Editing a minibinder against the bacterial UPF0213 protein EH105704_02_02120

Target sequence: MNCWFLYLIRTADNRLYTGITTDTQRRLLQHQAGKGARALRGKGELTMVFTEKIGERSLALRIEYRIKQLPKQEKERLVAGEVALTDLFADLPAPAIRND

Starting binder sequence: RINIRRFLREAFQELAPHVPDGSSEFEDAHDDMMAMGFAAEDGNLATIYRDFLAGAKGALKYVKRKVKGKKRKRLIRKFKRAIREAKRLLREQ

Computed backbone of the complex, before any changes:
């Protein structure tokens, strides 16, 4: 069973891109070669500045959706280790985490 | 007016069980449709909607090629709707 990772890529102009993949090294190489996301083409050197093992694809999709919507300032806090992914994940509607 | 973010999230969650793990076609289509936060830092709505359009087209191509059964038709309709909405939003720019 493949394991999905959440990642953030920093572009040369200091922007943060959020994605998910089963292989962070492969995906970075694809993005750098211009064969990945259109948003990352022509953005210069790409640096993977955050990775986290998530597990199942459905959970990774939900986390990615939440993280993509964060302001850059909050994404920077995640990169810096000031906020853990589990802090943000705990706010998401997930079967194992909901407060009932 | 449609909540495009919610619509696309739901469409991709419905598509995910039909895509083999590790398929770059899924990652490509998904990345392009979900580039909203990245493009918003540019302040350029046209770039956001262009990326949505590209991702929705990639997802539609994948569904037509790879998805079988009763869900195929529903997914085709969902992604065709996403394409129409993205084109409409681009015209408004």
């Amino acid at each position: 069973m493949n394991c999905w990772f959440l990642y953030l890529i920093r572009t040369a102009d200091n922007r943060l891109y959020t994605g998910i993949t089963t292989d962070t090294q492969r995906r970075l190489l694809q993005h750098q070669a211009g064969k990945g996301a259109r948003a990352l083409r022509g953005k210069g050197e790409l640096t993977m500045v955050f990775t986290e093992k998530i597990g199942e694809r459905s959970l990774a999709l939900r986390i990615e959706y939440r993280i993509k919507q964060l302001p850059k300032q909050e994404k920077e806090r995640l990169v810096a280790g000031e906020v853990a992914l589990t802090d943000l994940f705990a706010d998401l509607p997930a079967p194992a985490i909901r407060n009932d | 007016r449609i909540n495009i973010r919610r619509f696309l999230r739901e469409a991709f969650q419905e598509l995910a069980p039909h895509v083999p793990d590790g398929s770059s076609e899924f990652e490509d289509a998904h990345d392009d449709m979900m580039a909203m936060g990245f493009a918003a830092e540019d302040g350029n709505l046209a770039t956001i909607y262009r990326d949505f359009l590209a991702g929705a087209k990639g997802a539609l191509k994948y569904v037509k090629r790879k998805v079988k059964g009763k869900k195929r038709k529903r997914l085709i309709r969902k992604f065709k709707r996403a394409i129409r909405e993205a084109k409409r939003l681009l015209r408004e720019q």

The site on this UPF0213 protein spans helices, strands and loops. It includes the target's charged Arg15, Arg27, Arg38, Arg57, Glu64 and Lys68, alongside its Trp4, Leu16, Tyr17, Leu61 and Tyr65. Every structure and effect described here is computed, not measured.

The 93-residue binder starts without a reliable placement on the target. Each mutant is built from, and compared with, the parent sequence, meaning the best design so far. Residues belong to the binder unless assigned to the target.

1. Problem: What would you expect V19E/D31N/A39M to do to binding strength? Solution: The prediction is weaker binding, so the parent sequence stays. The edits put an acid in a loop, neutralise another in helix 2 and enlarge Ala39. Neither design has a dependable pose, so contacts cannot explain the decline.

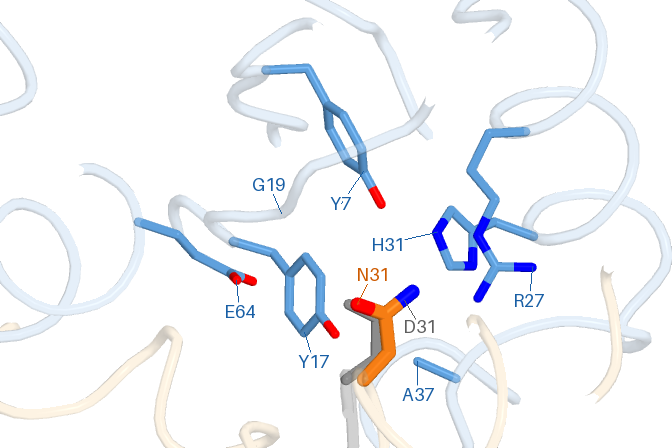
D31N, with the old side chain in gray, the new one in orange and target residues, including Tyr17, Arg27 and Glu64, in blue. In every panel, a dashed line is a polar contact in that particular model; the text follows the consensus of the predictions, so the two can differ.

2. Problem: What happens to affinity when E41D/D51P/A54L is introduced? Solution: Predicted affinity falls, and the edits are dropped. Glu41 in helix 2 is shortened, while helix 3 receives a proline and a leucine. Proline can disrupt a helix, but with no reliable pose and the edits made together, that explanation is only a guess.

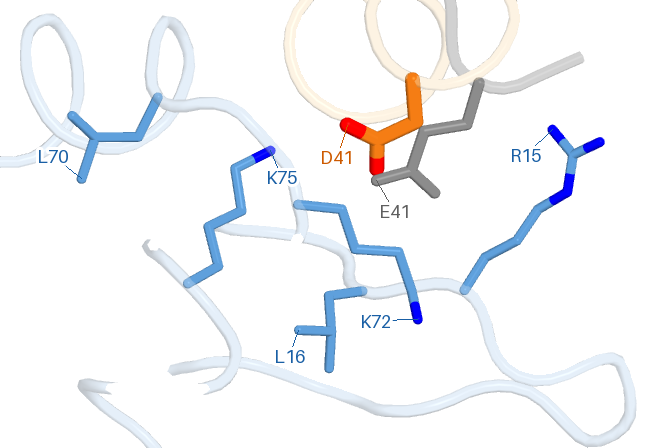
E41D with target residues Arg15, Lys72 and Lys75.

3. Problem: What verdict would you give S23N/A39W? Solution: Neutral; computed binding is about flat, and the parent sequence is retained. An amide in the loop and a large aromatic ring on helix 2 leave the binder's placement as uncertain as before.

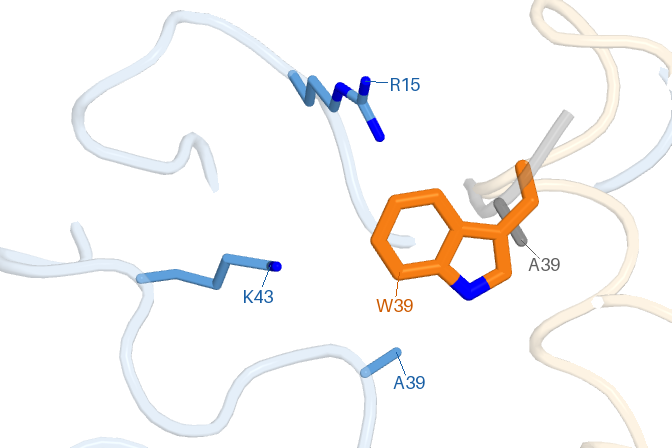
A39W with target residues Arg15, Ala39 and Lys43.

4. Problem: True or false: the D21A/D28R mutant is predicted to bind less tightly than the parent sequence. Solution: False; predicted binding is roughly equal, and the edits are not kept. Removing acids from the loop and helix 2 while adding an arginine makes the binder more positive, but no well-defined complex emerges.

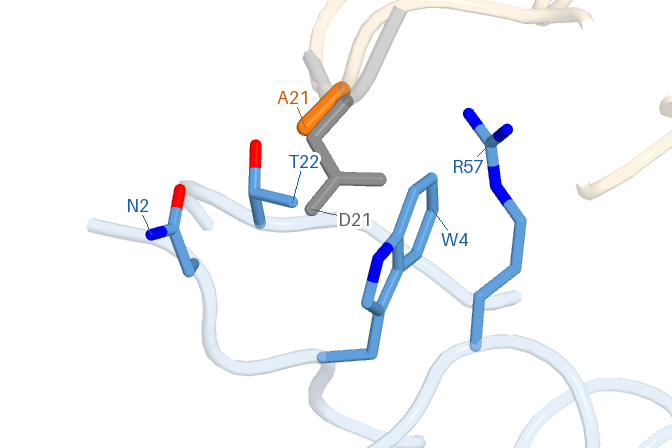
D21A with target residues Asn2, Trp4, Thr22 and Arg57.

5. Problem: Is R9E/D28N/A39H positive, negative or null for affinity? Solution: Positive in the prediction, and this mutant becomes the parent sequence. The binder now has a defined pose. On helix 2, Asn28 hydrogen bonds to target Arg27 and the backbone of target Lys35, and rests against target Gly36, while His39 meets target Ala39. Glu9 on helix 1 finds no lasting partner. Unlike aspartate, asparagine can donate hydrogen bonds as well as accept them, which may suit this target loop, though no edit is tested alone.

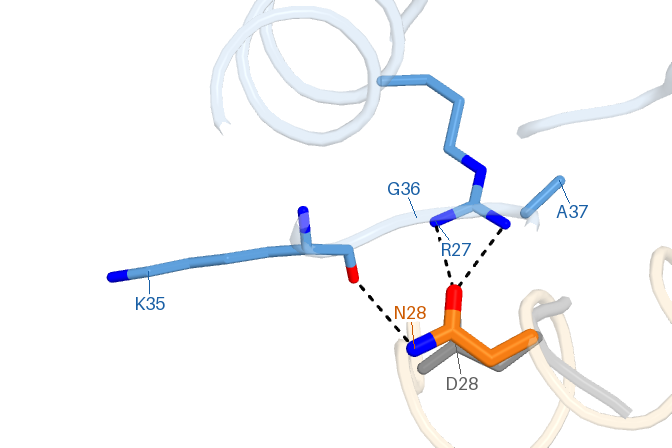
D28N with target residues Arg27, Lys35 and Gly36.

6. Problem: How would you expect R5L/Q13H/D32Q to change binding, if at all? Solution: Predicted binding hardly moves, so the parent sequence stands. Leu5 lies against target Tyr65, just as arginine does. His13 and Gln32 give up hydrogen bonds to the backbone of target Ser58 and Arg38 respectively, and His13 also loses touch with target Leu61. Phe38 gains contact with target Lys43, which might partly compensate.

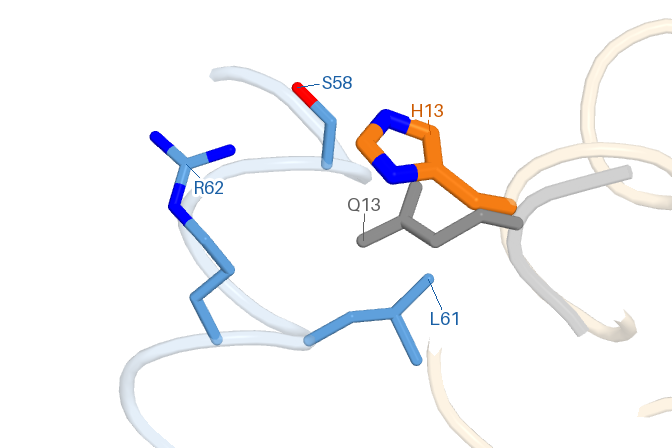
Q13H with target residues Ser58, Leu61 and Arg62.

7. Problem: How does affinity respond to E27Y/N28Y/F38I? Solution: Modelled affinity falls, and the mutant is set aside. In the parent sequence, Glu27 forms salt bridges with target Arg26 and Arg27 and a hydrogen bond with target Thr21. Asn28 holds the target loop at Lys35, and Phe38 nestles among target Thr11, Arg15, Leu16, Tyr17 and Ala39. The mutant cannot be placed reliably. Lost charge, crowding by the tyrosines or loss of the phenyl ring could each contribute.

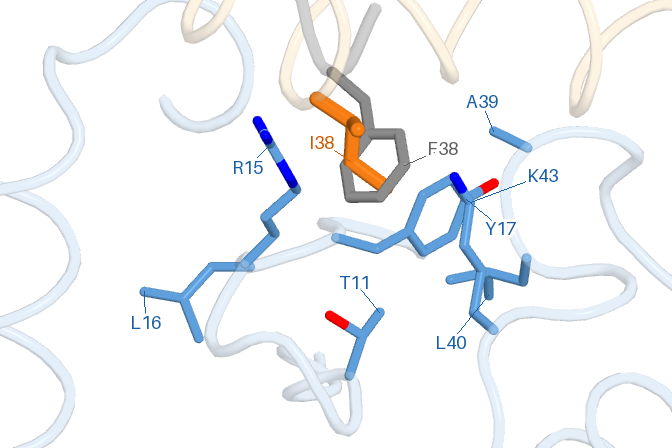
F38I with target residues Thr11, Arg15, Leu16, Tyr17 and Ala39.

8. Problem: What is your verdict on D32L/F38Y? Solution: Strongly unfavourable; predicted binding drops sharply, and neither edit is kept. The pose again becomes uncertain. A leucine side chain cannot reproduce the hydrogen bond from Asp32 to the backbone of target Arg38, and tyrosine adds a hydroxyl that may not fit where Phe38 sits. Either edit, or both, could be responsible.

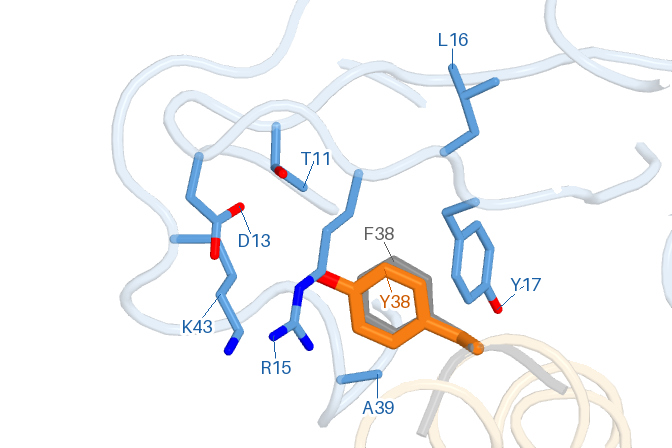
F38Y with target residues Thr11, Asp13, Arg15 and Tyr17.

9. Problem: True or false: the E9R/G37D mutant is predicted to bind less tightly than the parent sequence. Solution: False; it is predicted to bind far more tightly, and both edits carry forward. Gly37 only grazes target Lys68, whereas Asp37 lies against it and forms salt bridges with target Lys68 and Lys75. The restored Arg9 reaches target Tyr65, which Glu9 does not. Elsewhere, Met34 gains contact with target Glu64, and Phe38 with target Lys43. Pairing an acid with the lysines is a plausible source of the gain, but Arg9 may share the credit.

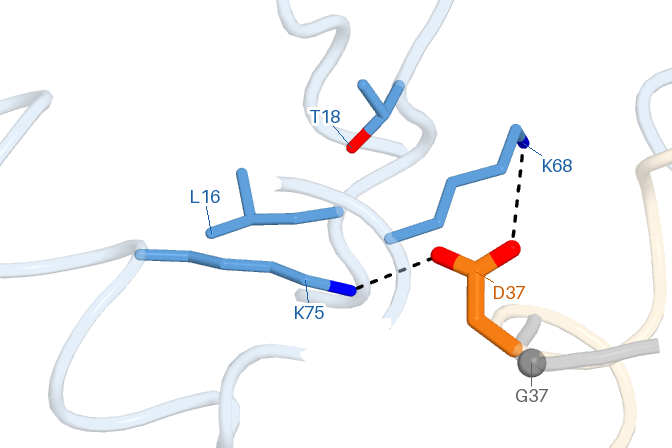
G37D with target residues Leu16, Thr18, Lys68 and Lys75.

10. Problem: Would you rate H30R/M34R/D51Y positive, negative or null? Solution: Strongly negative for computed affinity, so the parent sequence stays. Before the edits, His30 touches target Leu61, Met34 fits against target Glu64, Tyr65 and Lys68, and Asp51 on helix 3 makes a salt bridge with target Arg38. Afterwards there is no trustworthy pose. Adding arginines and removing an acid probably suits this basic surface poorly.

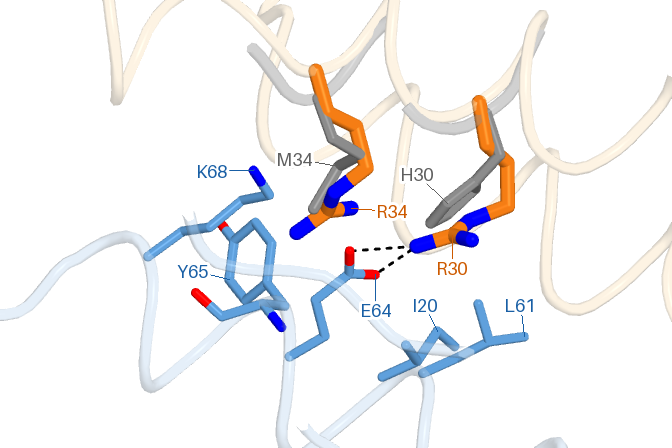
M34R and H30R with target residues Leu61, Glu64, Tyr65 and Lys68.

11. Problem: What do you expect R9Y/V19I to do to binding strength? Solution: Binding is predicted to weaken, and the edits are discarded. Tyr9 keeps contact with target Tyr65 and adds target Arg62. In the loop, Ile19 keeps a backbone hydrogen bond to target Arg57 and now leans on that residue too. Gln13 and Ala16 also gain contacts, but Met34 loses its packing against target Glu64 and Tyr65. Gains around helix 1 may come at the expense of helix 2, though the contacts do not settle this.

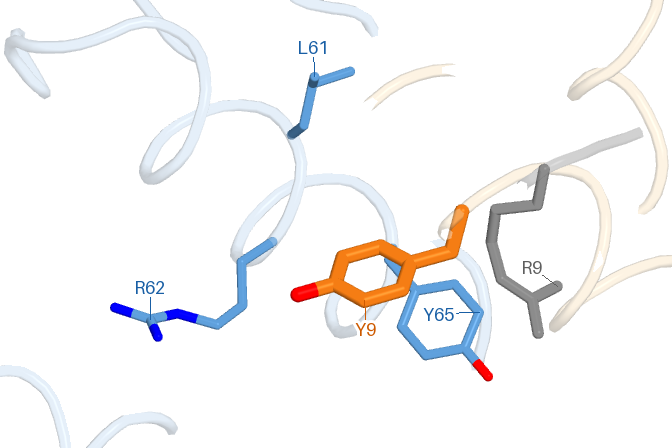
R9Y with target residues Leu61, Arg62 and Tyr65.

12. Problem: What happens to affinity with A16E/F26Y? Solution: Predicted affinity rises, making this the parent sequence. Ala16 offers target Arg57 only a backbone hydrogen bond, whereas Glu16 forms a salt bridge with it and lies along both it and target Leu61. Tyr26 merely brushes target Arg57, and Phe26 has no stable contact, so the new charge pair seems the likelier contributor. The gain comes despite some lost packing at Asp21, His30 and Met34.

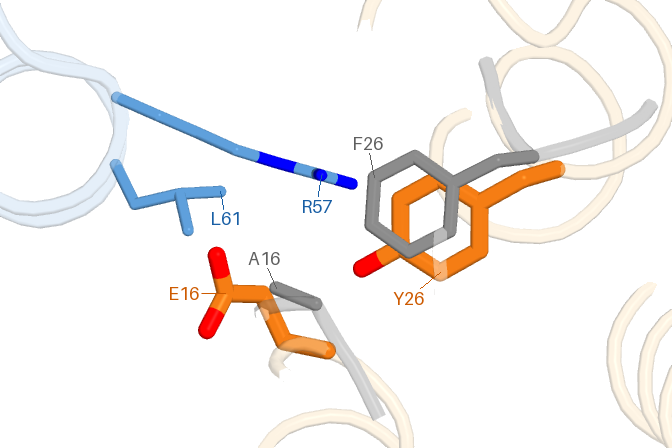
A16E and F26Y with target residues Arg57 and Leu61.

13. Problem: What verdict does R9Y/N28H earn? Solution: Strongly unfavourable; modelled binding falls steeply, and the parent sequence is unchanged. His28 retains the hydrogen bond to the backbone of target Lys35 but loses target Arg27 and Gly36. Tyr9 again touches target Arg62 and Tyr65. Although His30 and Glu41 gain packing, Glu16 loses its salt bridge and Ser24 its hydrogen bond to target Gln30. Both mutants containing R9Y fare worse, but neither isolates it.

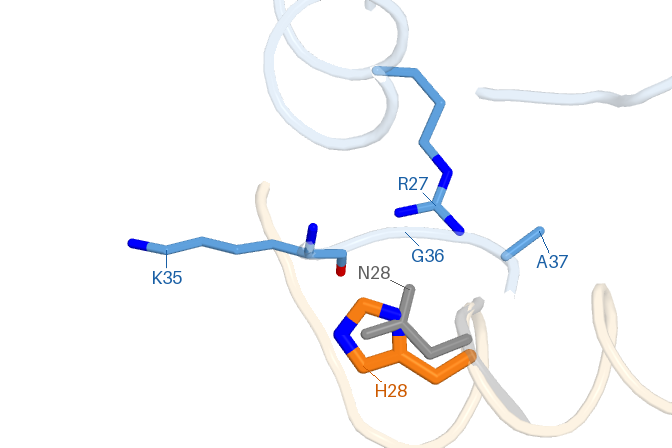
N28H with target residues Arg27, Lys35 and Gly36.

14. Problem: True or false: the E16D/N28G mutant is predicted to bind less tightly than the parent sequence. Solution: True; computed binding is weaker, and the edits are left behind. Asp16, though shorter, preserves the salt bridge to target Arg57 and the packing on target Leu61. Gly28 has no side chain to make the hydrogen bonds of Asn28, and Ser24 again loses target Gln30. This suggests that the missing amide matters more, outweighing new contacts at Arg5, His30 and Met34.

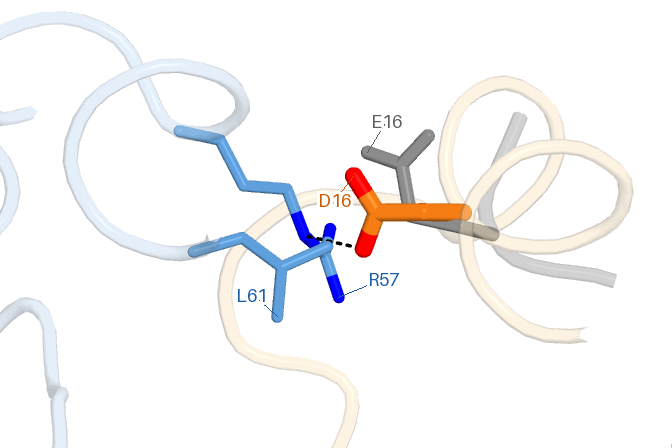
E16D with target residues Arg57 and Leu61.

15. Problem: Is D31S/D42N/D51E positive, negative or null for affinity? Solution: Strongly negative in the prediction, so none of the edits is kept. Ser31 trades a salt bridge to target Arg27 for a hydrogen bond and loses target Tyr17. Neutral Asn42 gives up the salt bridge to target Arg15. Glu51 keeps its charge yet scarcely meets target Arg38, the partner of Asp51, which suggests that length matters too. These losses apparently outweigh any relief from the like charges of Asp31 and target Glu64.

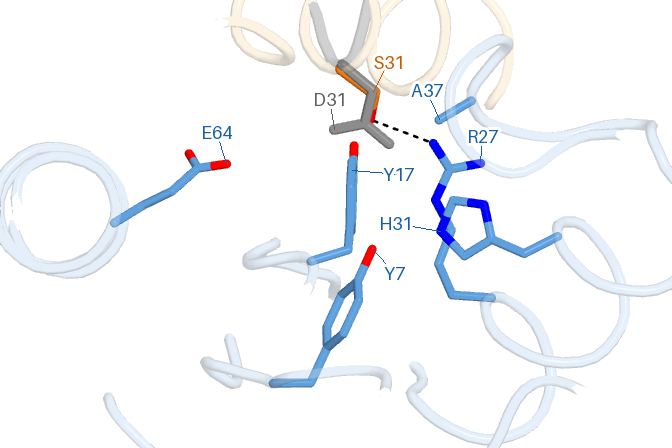
D31S with target residues Tyr17, Arg27, Ala37 and Glu64.

16. Problem: What would you expect D21E/M36D/K80R to do to binding? Solution: The prediction is stronger binding, and the edits are kept. In the loop, Glu21 still lies against target Asn2 and Trp4. It gains a hydrogen bond to the backbone of target Asn2, but gives up Asp21's hydrogen bond to target Trp4 and salt bridge to target Arg57. His30 and Met34 gain packing against target Glu64. Positions 36 and 80 have no lasting target contact before or after, although the added negative charge of Asp36 might help at a distance. The contacts single out no cause.

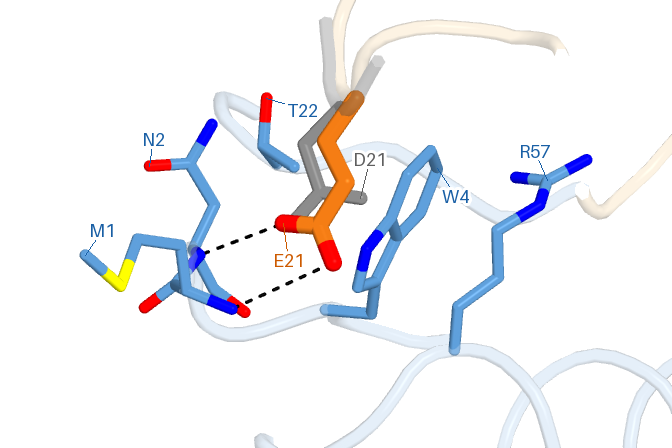
D21E with target residues Asn2, Trp4 and Arg57.

The best design overall is mutant 16, which carries A16E/D21E/F26Y/D28N/M36D/G37D/A39H/K80R. Its interface is modelled with confidence, and it is predicted to bind far better than the start.

Final binder sequence: RINIRRFLREAFQELEPHVPEGSSEYENAHDDMMADDFHAEDGNLATIYRDFLAGAKGALKYVKRKVKGKKRKRLIRKFRRAIREAKRLLREQ

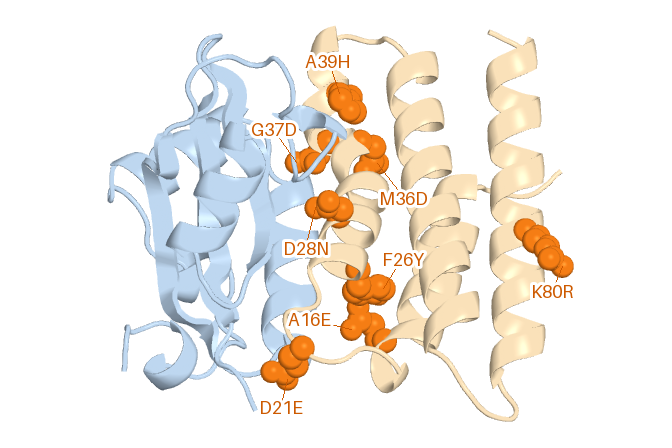
The whole final complex, with the target in pale blue, the binder in pale orange and side chains that differ from the start as orange spheres.

What does this target want from a binder? The predictions favour acids placed opposite its basic residues, with helix 2 carrying most of the interface. There, Glu27 and Asp31 meet the target's Arg26 and Arg27 patch, Asp37 pairs with target Lys68 and Lys75, and Asp42 with target Arg15. From the flanking helices, Glu16 reaches target Arg57 and Asp51 reaches target Arg38.

Between these charges, the predictions favour a small amide at position 28, with Glu21 and Asp32 also hydrogen bonding to the target's backbone. Packing comes from a plain phenyl ring at 38, a flexible nonpolar methionine at 34 and arginine at 9.

They disfavour mutants that remove the paired acids, lengthen Asp51, put arginine at 30 and 34 or tyrosine at 9, or replace Asn28 or Phe38. Because every mutant combines edits, each of these preferences remains an inference.